# A nanobody against an integrase DNA-binding domain-containing protein

Target, from Pseudomonadota: MALPRQKLTFERIRKFALSEGKTQAFLWDADVTSLACRATRGTKAFVFQSVYAGKTLRMTIGNINDWRIDDARAEARRLQTLIDTGIDPRIAKAEKNC

Starting nanobody: QVQLQESGGGLVQAGGSLRLSCAASGNISSDDVMGWYRQAPGKERELVAGILDEHYTGYADSVKGRFTISRDNAKNTVYLQMNSLKPEDTAVYYCAVIQLPRYGDRPPTRYWGQGTQVTVSS

Backbone model:
Amino acid sequence: MALPRQKLTFERIRKFALSEGKTQAFLWDADVTSLACRATRGTKAFVFQSVYAGKTLRMTIGNINDWRIDDARAEARRLQTLIDTGIDPRIAKAEKNC
Amino acid sequence: QVQLQESGGGLVQAGGSLRLSCAASGNISSDDVMGWYRQAPGKERELVAGILDEHYTGYADSVKGRFTISRDNAKNTVYLQMNSLKPEDTAVYYCAVIQLPRYGDRPPTRYWGQGTQVTVSS
Repeated sequence: MALPRQKLTFERIRKFALSEGKTQAFLWDADVTSLACRATRGTKAFVFQSVYAGKTLRMTIGNINDWRIDDARAEARRLQTLIDTGIDPRIAKAEKNC
Repeated sequence: QVQLQESGGGLVQAGGSLRLSCAASGNISSDDVMGWYRQAPGKERELVAGILDEHYTGYADSVKGRFTISRDNAKNTVYLQMNSLKPEDTAVYYCAVIQLPRYGDRPPTRYWGQGTQVTVSS
């Protein structure tokens, strides 16, 4: 069972911890449903997850130390727009974004 | 604001071809996504094809191999070449532009044309 969605904030991300014995955990954003913070050992990153062509697609956006939350939301919305128009977001990666 | 004008719809026999055009005016960028959607009577509007550029396109499974989307950024125009048309392709076809905000976390803005009727007879 996934945890209830909450709006991502710096405080929630900072307090979010990987439970003992787990290799990863996700804190999902309430504003942008395809965006989460993923915690692994010693690292937290923004990730995008959606469905493309009937399959789950997950892409790492970037480390929480390099990305503001609002910028991660904007990138997740960009990736979702590509999916919603039939375009595979893995081909149209963020490196087109200067 | 973005304004969209579709053209090229009409009546065609099954197996025939049509080319739809959609001219966009206003504040539009080559980074905006353009696409075609369609709506048959009593059905929901559905994606037909989307384009960012010639290398980044997508198609609904039902039109793959028959329809080709293309874009002319100099004219701010998106095209849909429809070949091997079937009666089930009968619908109102809508041009769309989807603009992503440059900054922040605002949702995309979607613009729609008025639609153009495509009717494919048996």

The site comprised a helical stretch of the target, D70 to T85, and the following loop out to A94. At the start, binder V33 and L47 lay against target T85, Y56 of CDR2 met the target loop, and I98 and L100 of CDR3 rested on target T81 and R78, respectively. Numbering is sequential along each chain and follows no antibody scheme.

All structures and binding outcomes here were computed, and none was measured. Each trial modified the best design so far, called the baseline.

## CDR2 and CDR3 along the target helix

Trial 1 introduced G50S/D105Y, and the predicted hold on the target became far looser. Binder G50 had formed a backbone-to-backbone hydrogen bond with target T85, while binder D105 grazed target R77. The variant could not be placed reliably. Both substitutions added bulk, but neither could be singled out.

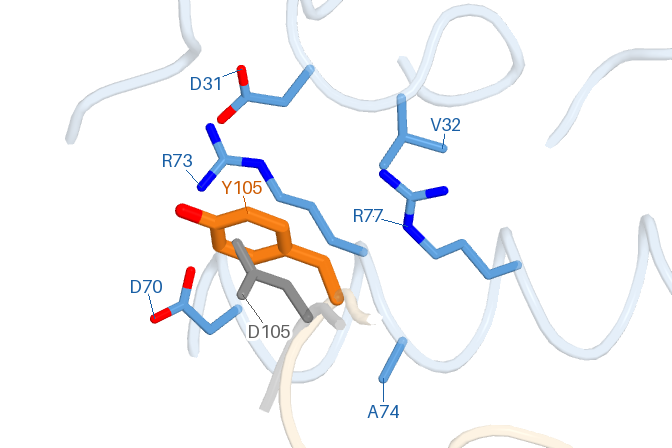
D105Y near target D70, R73, A74 and R77, with the old side chain gray, the new one orange and target residues blue. Only one of the repeated predictions is pictured each time, with dashes for its possible hydrogen bonds; a bond that most other predictions lack is treated as absent in the text.

In trial 2, the G58D mutant was expected to bind far less avidly than the baseline. Binder G58 had lightly touched target T85, G86 and I87, where the helix ends. No dependable pose emerged, perhaps because a carboxylate found neither room nor a compensating charge there.

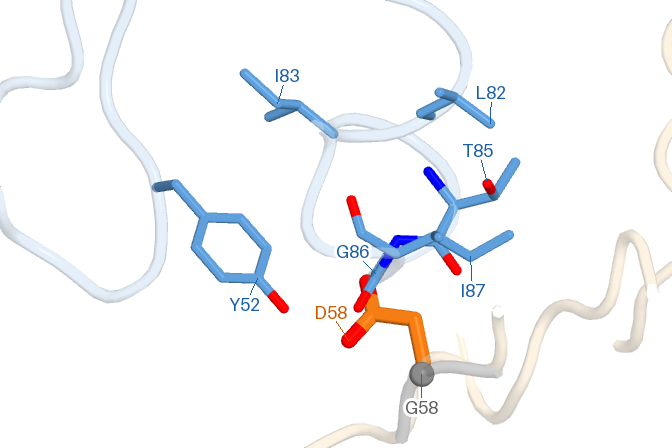
G58D laid onto the earlier pose, beside target T85, G86 and I87.

## CDR2 at the target loop

The Y56W/R106K variant of trial 3 was a stronger predicted binder and became the baseline. Tryptophan lay against target I91 and A92, as tyrosine had, and lysine kept arginine's marginal contact with target R77. The larger ring may have covered the nonpolar patch better, although the substitutions were not tested separately.

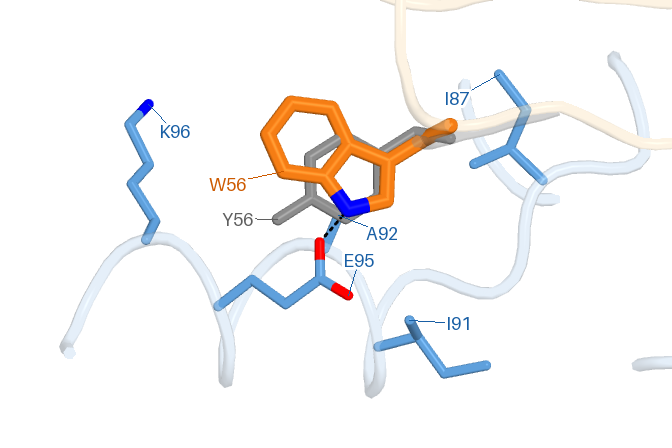
Y56W beside target I87, I91 and A92.

Trial 4 combined G50Y/W56F, which greatly loosened the modelled hold. The baseline had a backbone bond from binder G50 to target T85 and the W56 ring on target I91 and A92; the variant had no credible pose. Tyrosine plausibly obstructed the close approach of the backbones, though the smaller ring at 56 may have contributed.

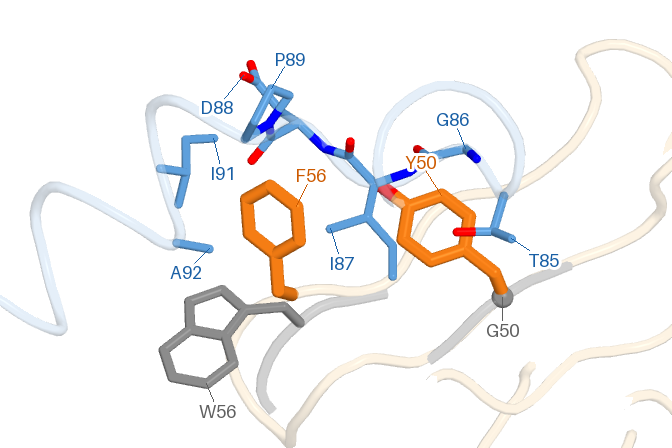
G50Y/W56F laid onto the earlier pose, with target T85, I87, I91 and A92.

In trial 5, the W56R mutant was predicted to bind more avidly and was carried forward. Arginine retained the contacts with target I91 and A92 and added K93, although binder G50 lost its backbone bond to target T85. An aromatic ring thus appeared unnecessary. Since arginine and lysine are both positive, the gain more likely reflected the reach of a long, flexible side chain than attraction between them.

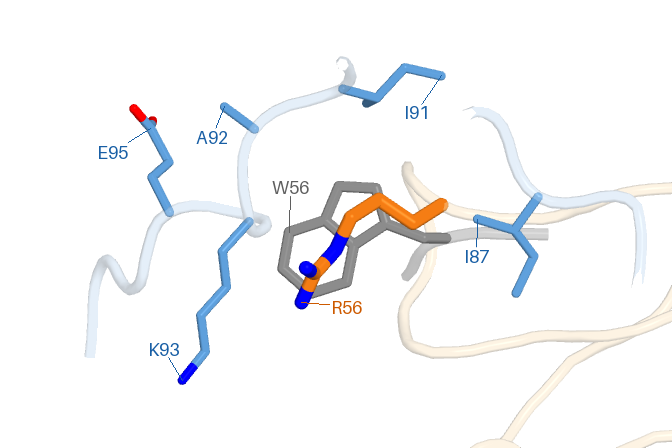
W56R beside target I91, A92 and K93.

The H55F variant of trial 6 was computed to be an equivalent binder and was not retained. Either ring rested on target A94, suggesting that histidine's polar atoms mattered little. Elsewhere, binder D105 exchanged its salt bridge with target R77 for a backbone hydrogen bond.

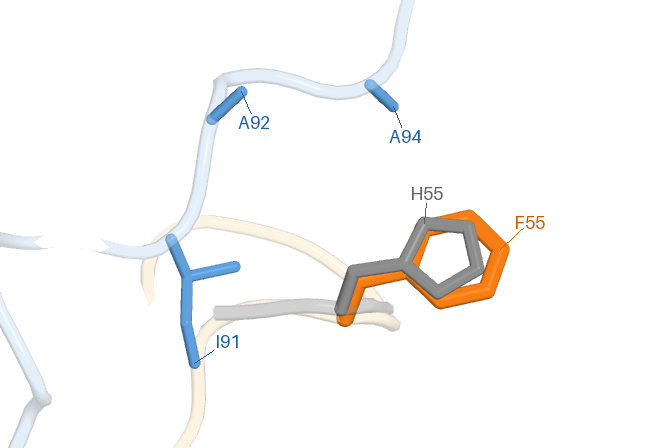
H55F beside target I91, A92 and A94.

## The surface from target R77 to I87

Trial 7 introduced G50S/L100I; the predicted hold was neither tighter nor looser, and the baseline stood. Where glycine had only brushed target T85 and I87, serine fitted against both and hydrogen-bonded to the T85 backbone. Isoleucine shifted the contacts of binder position 100 from target R77 and R78 to R78 and T81. A small side chain could therefore fit at 50 in this setting, without net benefit from the pair.

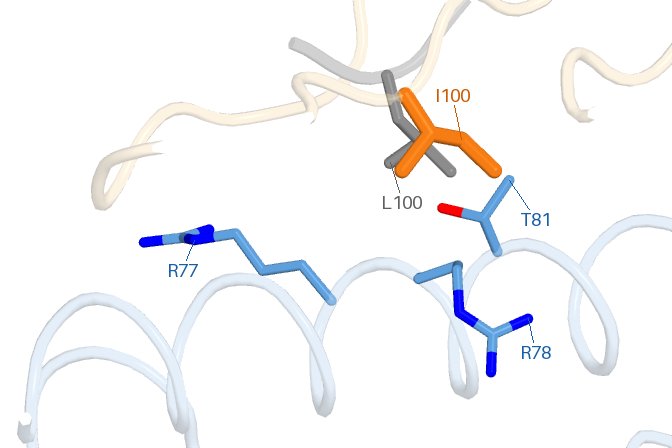
L100I beside target R77, R78 and T81.

In trial 8, the L52F mutant was expected to bind less avidly. Both side chains met target L82, but the surroundings changed. Binder V33 and I98 gained contacts and G50 regained its backbone bond, while binder D105 lost its packing against target D70 and its salt bridge with target R77. The larger ring may have shifted the nanobody at the expense of CDR3.

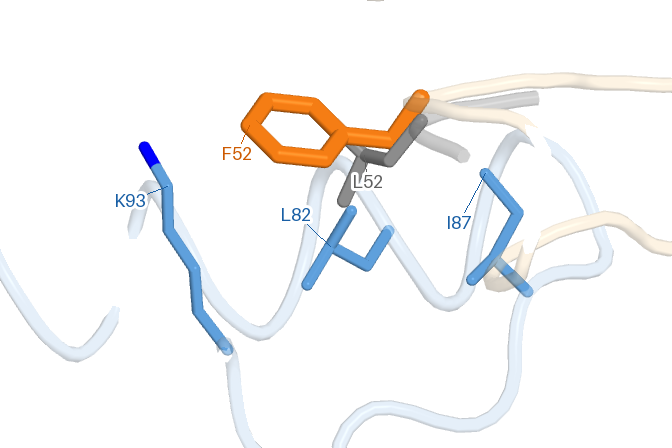
L52F beside target L82, I87 and K93.

The G50K/L100I variant of trial 9 was a far weaker predicted binder. Binder G50 had sat by target T85 and I87, and L100 on target R77 and R78, but the variant had no reliable placement. It differed from trial 7 only in having lysine instead of serine, implying that a long, charged side chain did not fit at 50.

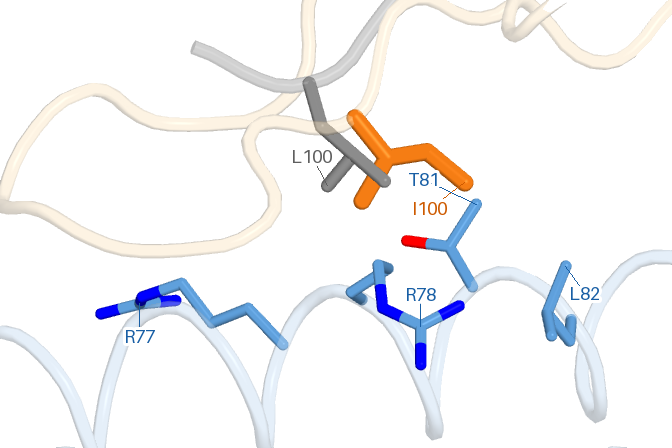
L100I laid onto the earlier pose, with target R77, R78, T81 and L82.

## CDR3 and the flanking loops

Trial 10 introduced P101S, which tightened the predicted hold and gave a new baseline. Neither residue made a persistent target contact. However, the backbone of binder G104 gained hydrogen bonds to target D70 and R77. Binder D105 also moved away from the like-charged target D31, giving up packing against target D70 and R73. Removing proline's constraint probably let CDR3 settle differently on the helix.

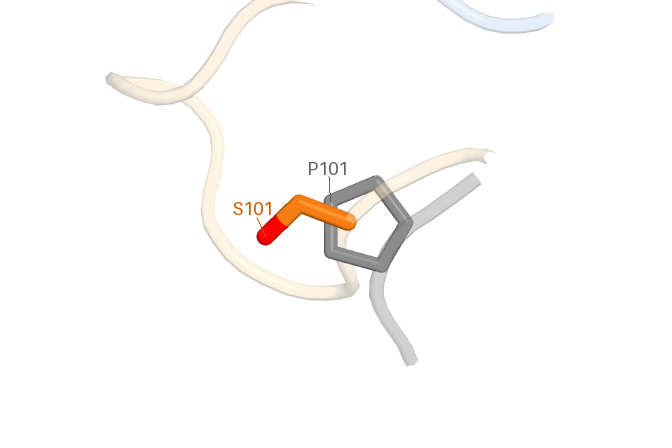
P101S, with no target residue close enough to be drawn.

In trial 11, the D105S mutant was expected to bind much as the baseline did and was not kept. Aspartate had lain near the negative target D70, whereas the serine variant formed a backbone hydrogen bond to it. The contacts did not explain why this apparently favorable exchange brought no gain.

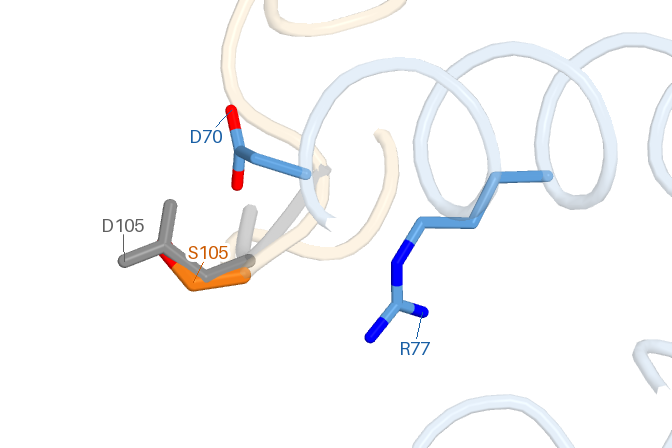
D105S beside target D70 and R77.

The G58N/L100A variant of trial 12 was modelled as a far weaker binder. Binder G58 had skimmed target T85 through I87, and L100 had covered target R78; no trustworthy pose remained. Together with trial 2, this suggested that position 58 lacked room even for a neutral side chain, but shortening L100 could also have been responsible.

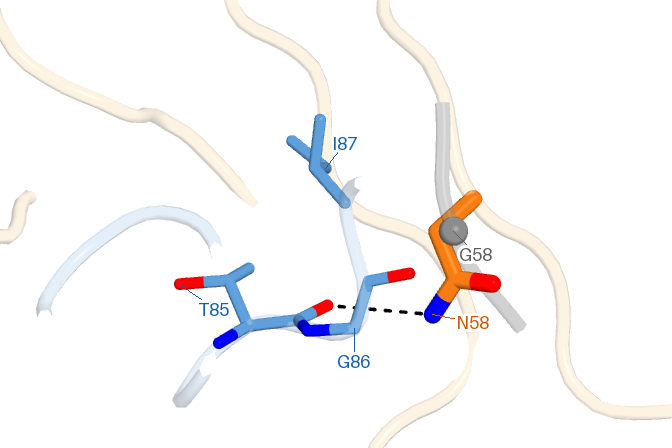
G58N beside target T85, G86 and I87.

Trial 13 introduced P108S, and the computed hold was far looser. Proline had only grazed target R77 and T81, while serine hydrogen-bonded to T81. Despite this and some new packing elsewhere, binder I98 left target T81 and binder G104 lost its bond to target D70. This proline may have maintained a useful loop shape that a local hydrogen bond could not replace.

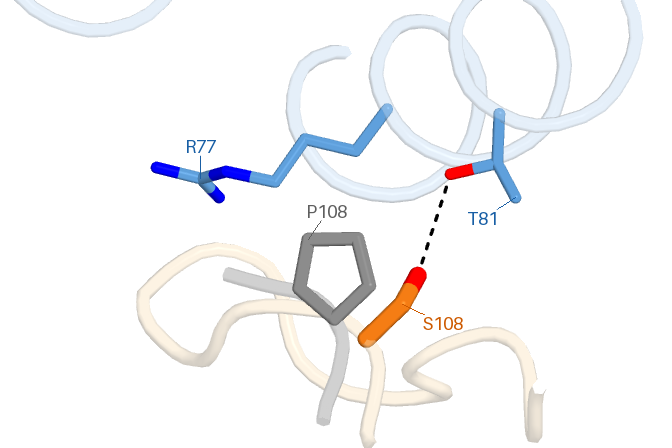
P108S beside target R77 and T81.

## The edges near target K93 and R77

In trial 14, the binder's D31L mutant was predicted to bind less avidly. This CDR1 aspartate had formed a salt bridge with target K93, whereas leucine found no stable partner. Contacts from binder L52 to target L82 and from binder G104 to target D70 also disappeared. Loss of the charge pair was the simplest explanation.

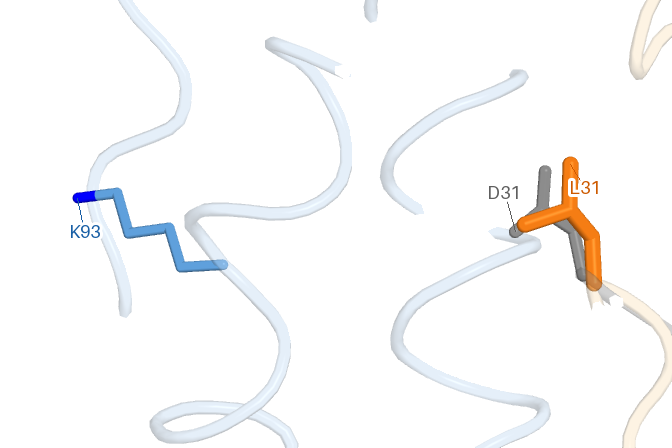
Binder D31L beside target K93.

The P107A variant of trial 15 was an equivalent binder in the prediction, leaving the baseline unchanged. Both residues made only glancing contact with target R77, and binder L100 gained a contact with target T81. Unlike its neighbor P108, this proline seemed dispensable.

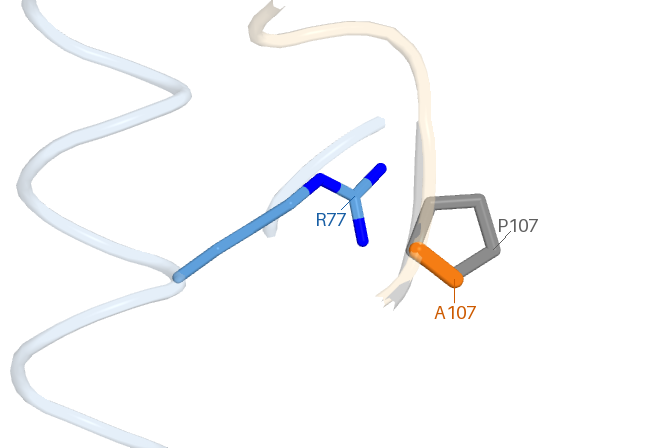
P107A beside target R77.

Trial 16 combined G50S/G104R and left the modelled hold far looser. Serine engaged target T85 and I87 as in trial 7. Arginine kept the backbone bond to target R77, but lost that to target D70 and brought positive charge near target R68. Binder I98 also left target T81. Repulsion and lost glycine flexibility made G104R the likelier cause, although it was not tested alone.

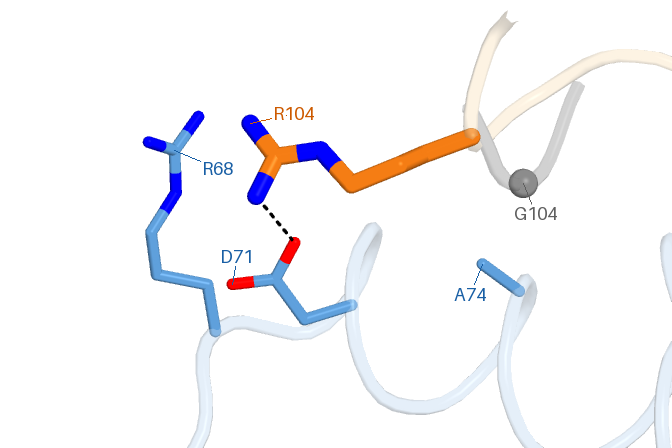
G104R with the old binder laid onto the new pose, near target R68, D71 and A74.

In trial 17, the D53A mutant was expected to bind far less avidly. Aspartate had hydrogen-bonded to the backbone of target A94, while alanine made no lasting contact. Binder D31, L52 and R56 also lost contacts with target K93, L82 and I91, respectively. Regained bonds to target T85 and D84 did not compensate, suggesting that D53 anchored this whole side of the interface.

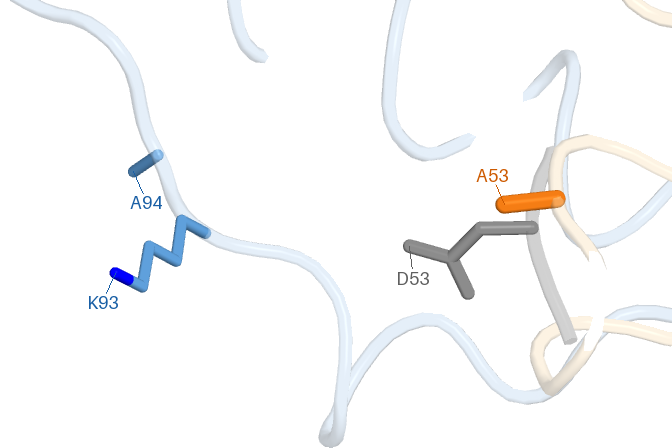
D53A beside target K93 and A94.

## The interface as a whole

The best design came from trial 10 and carried Y56R/P101S/R106K relative to the start, over which its predicted binding was greatly improved.

Final nanobody: QVQLQESGGGLVQAGGSLRLSCAASGNISSDDVMGWYRQAPGKERELVAGILDEHRTGYADSVKGRFTISRDNAKNTVYLQMNSLKPEDTAVYYCAVIQLSRYGDKPPTRYWGQGTQVTVSS

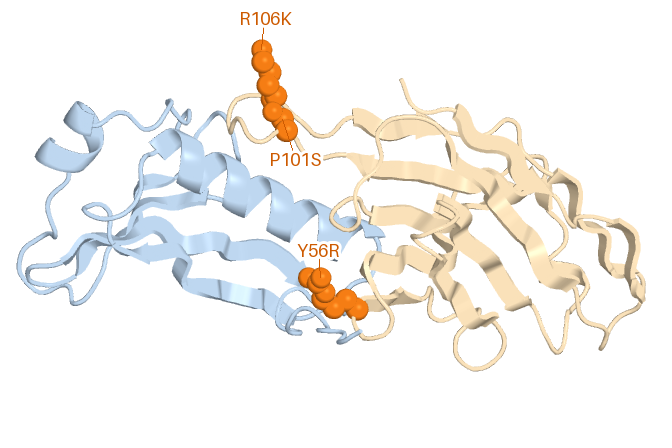
The final complex, with the target pale blue, the binder pale orange and the side chains of Y56R/P101S/R106K as orange spheres.

Along the target helix, the predictions favored an aliphatic binder surface: V33 and L47 on target T85, L52 on target L82, I98 on target T81 and L100 on target R78. At the target loop, they favored aspartates at binder positions 31 and 53, paired with target K93 and the A94 backbone, and a long arginine at 56. Either ring tested served at 55. In CDR3, they favored serine at 101, proline at 108 and a glycine at 104 whose backbone could reach target D70 and R77, while tolerating serine at 105 and alanine at 107.

The predictions argued against large side chains at binder position 50, replacement of G58, phenylalanine at 52 and, less certainly, positive charge at 104 near target R68. They favored keeping the binder small where it passed the end of the helix and preserving its polar anchors on either side.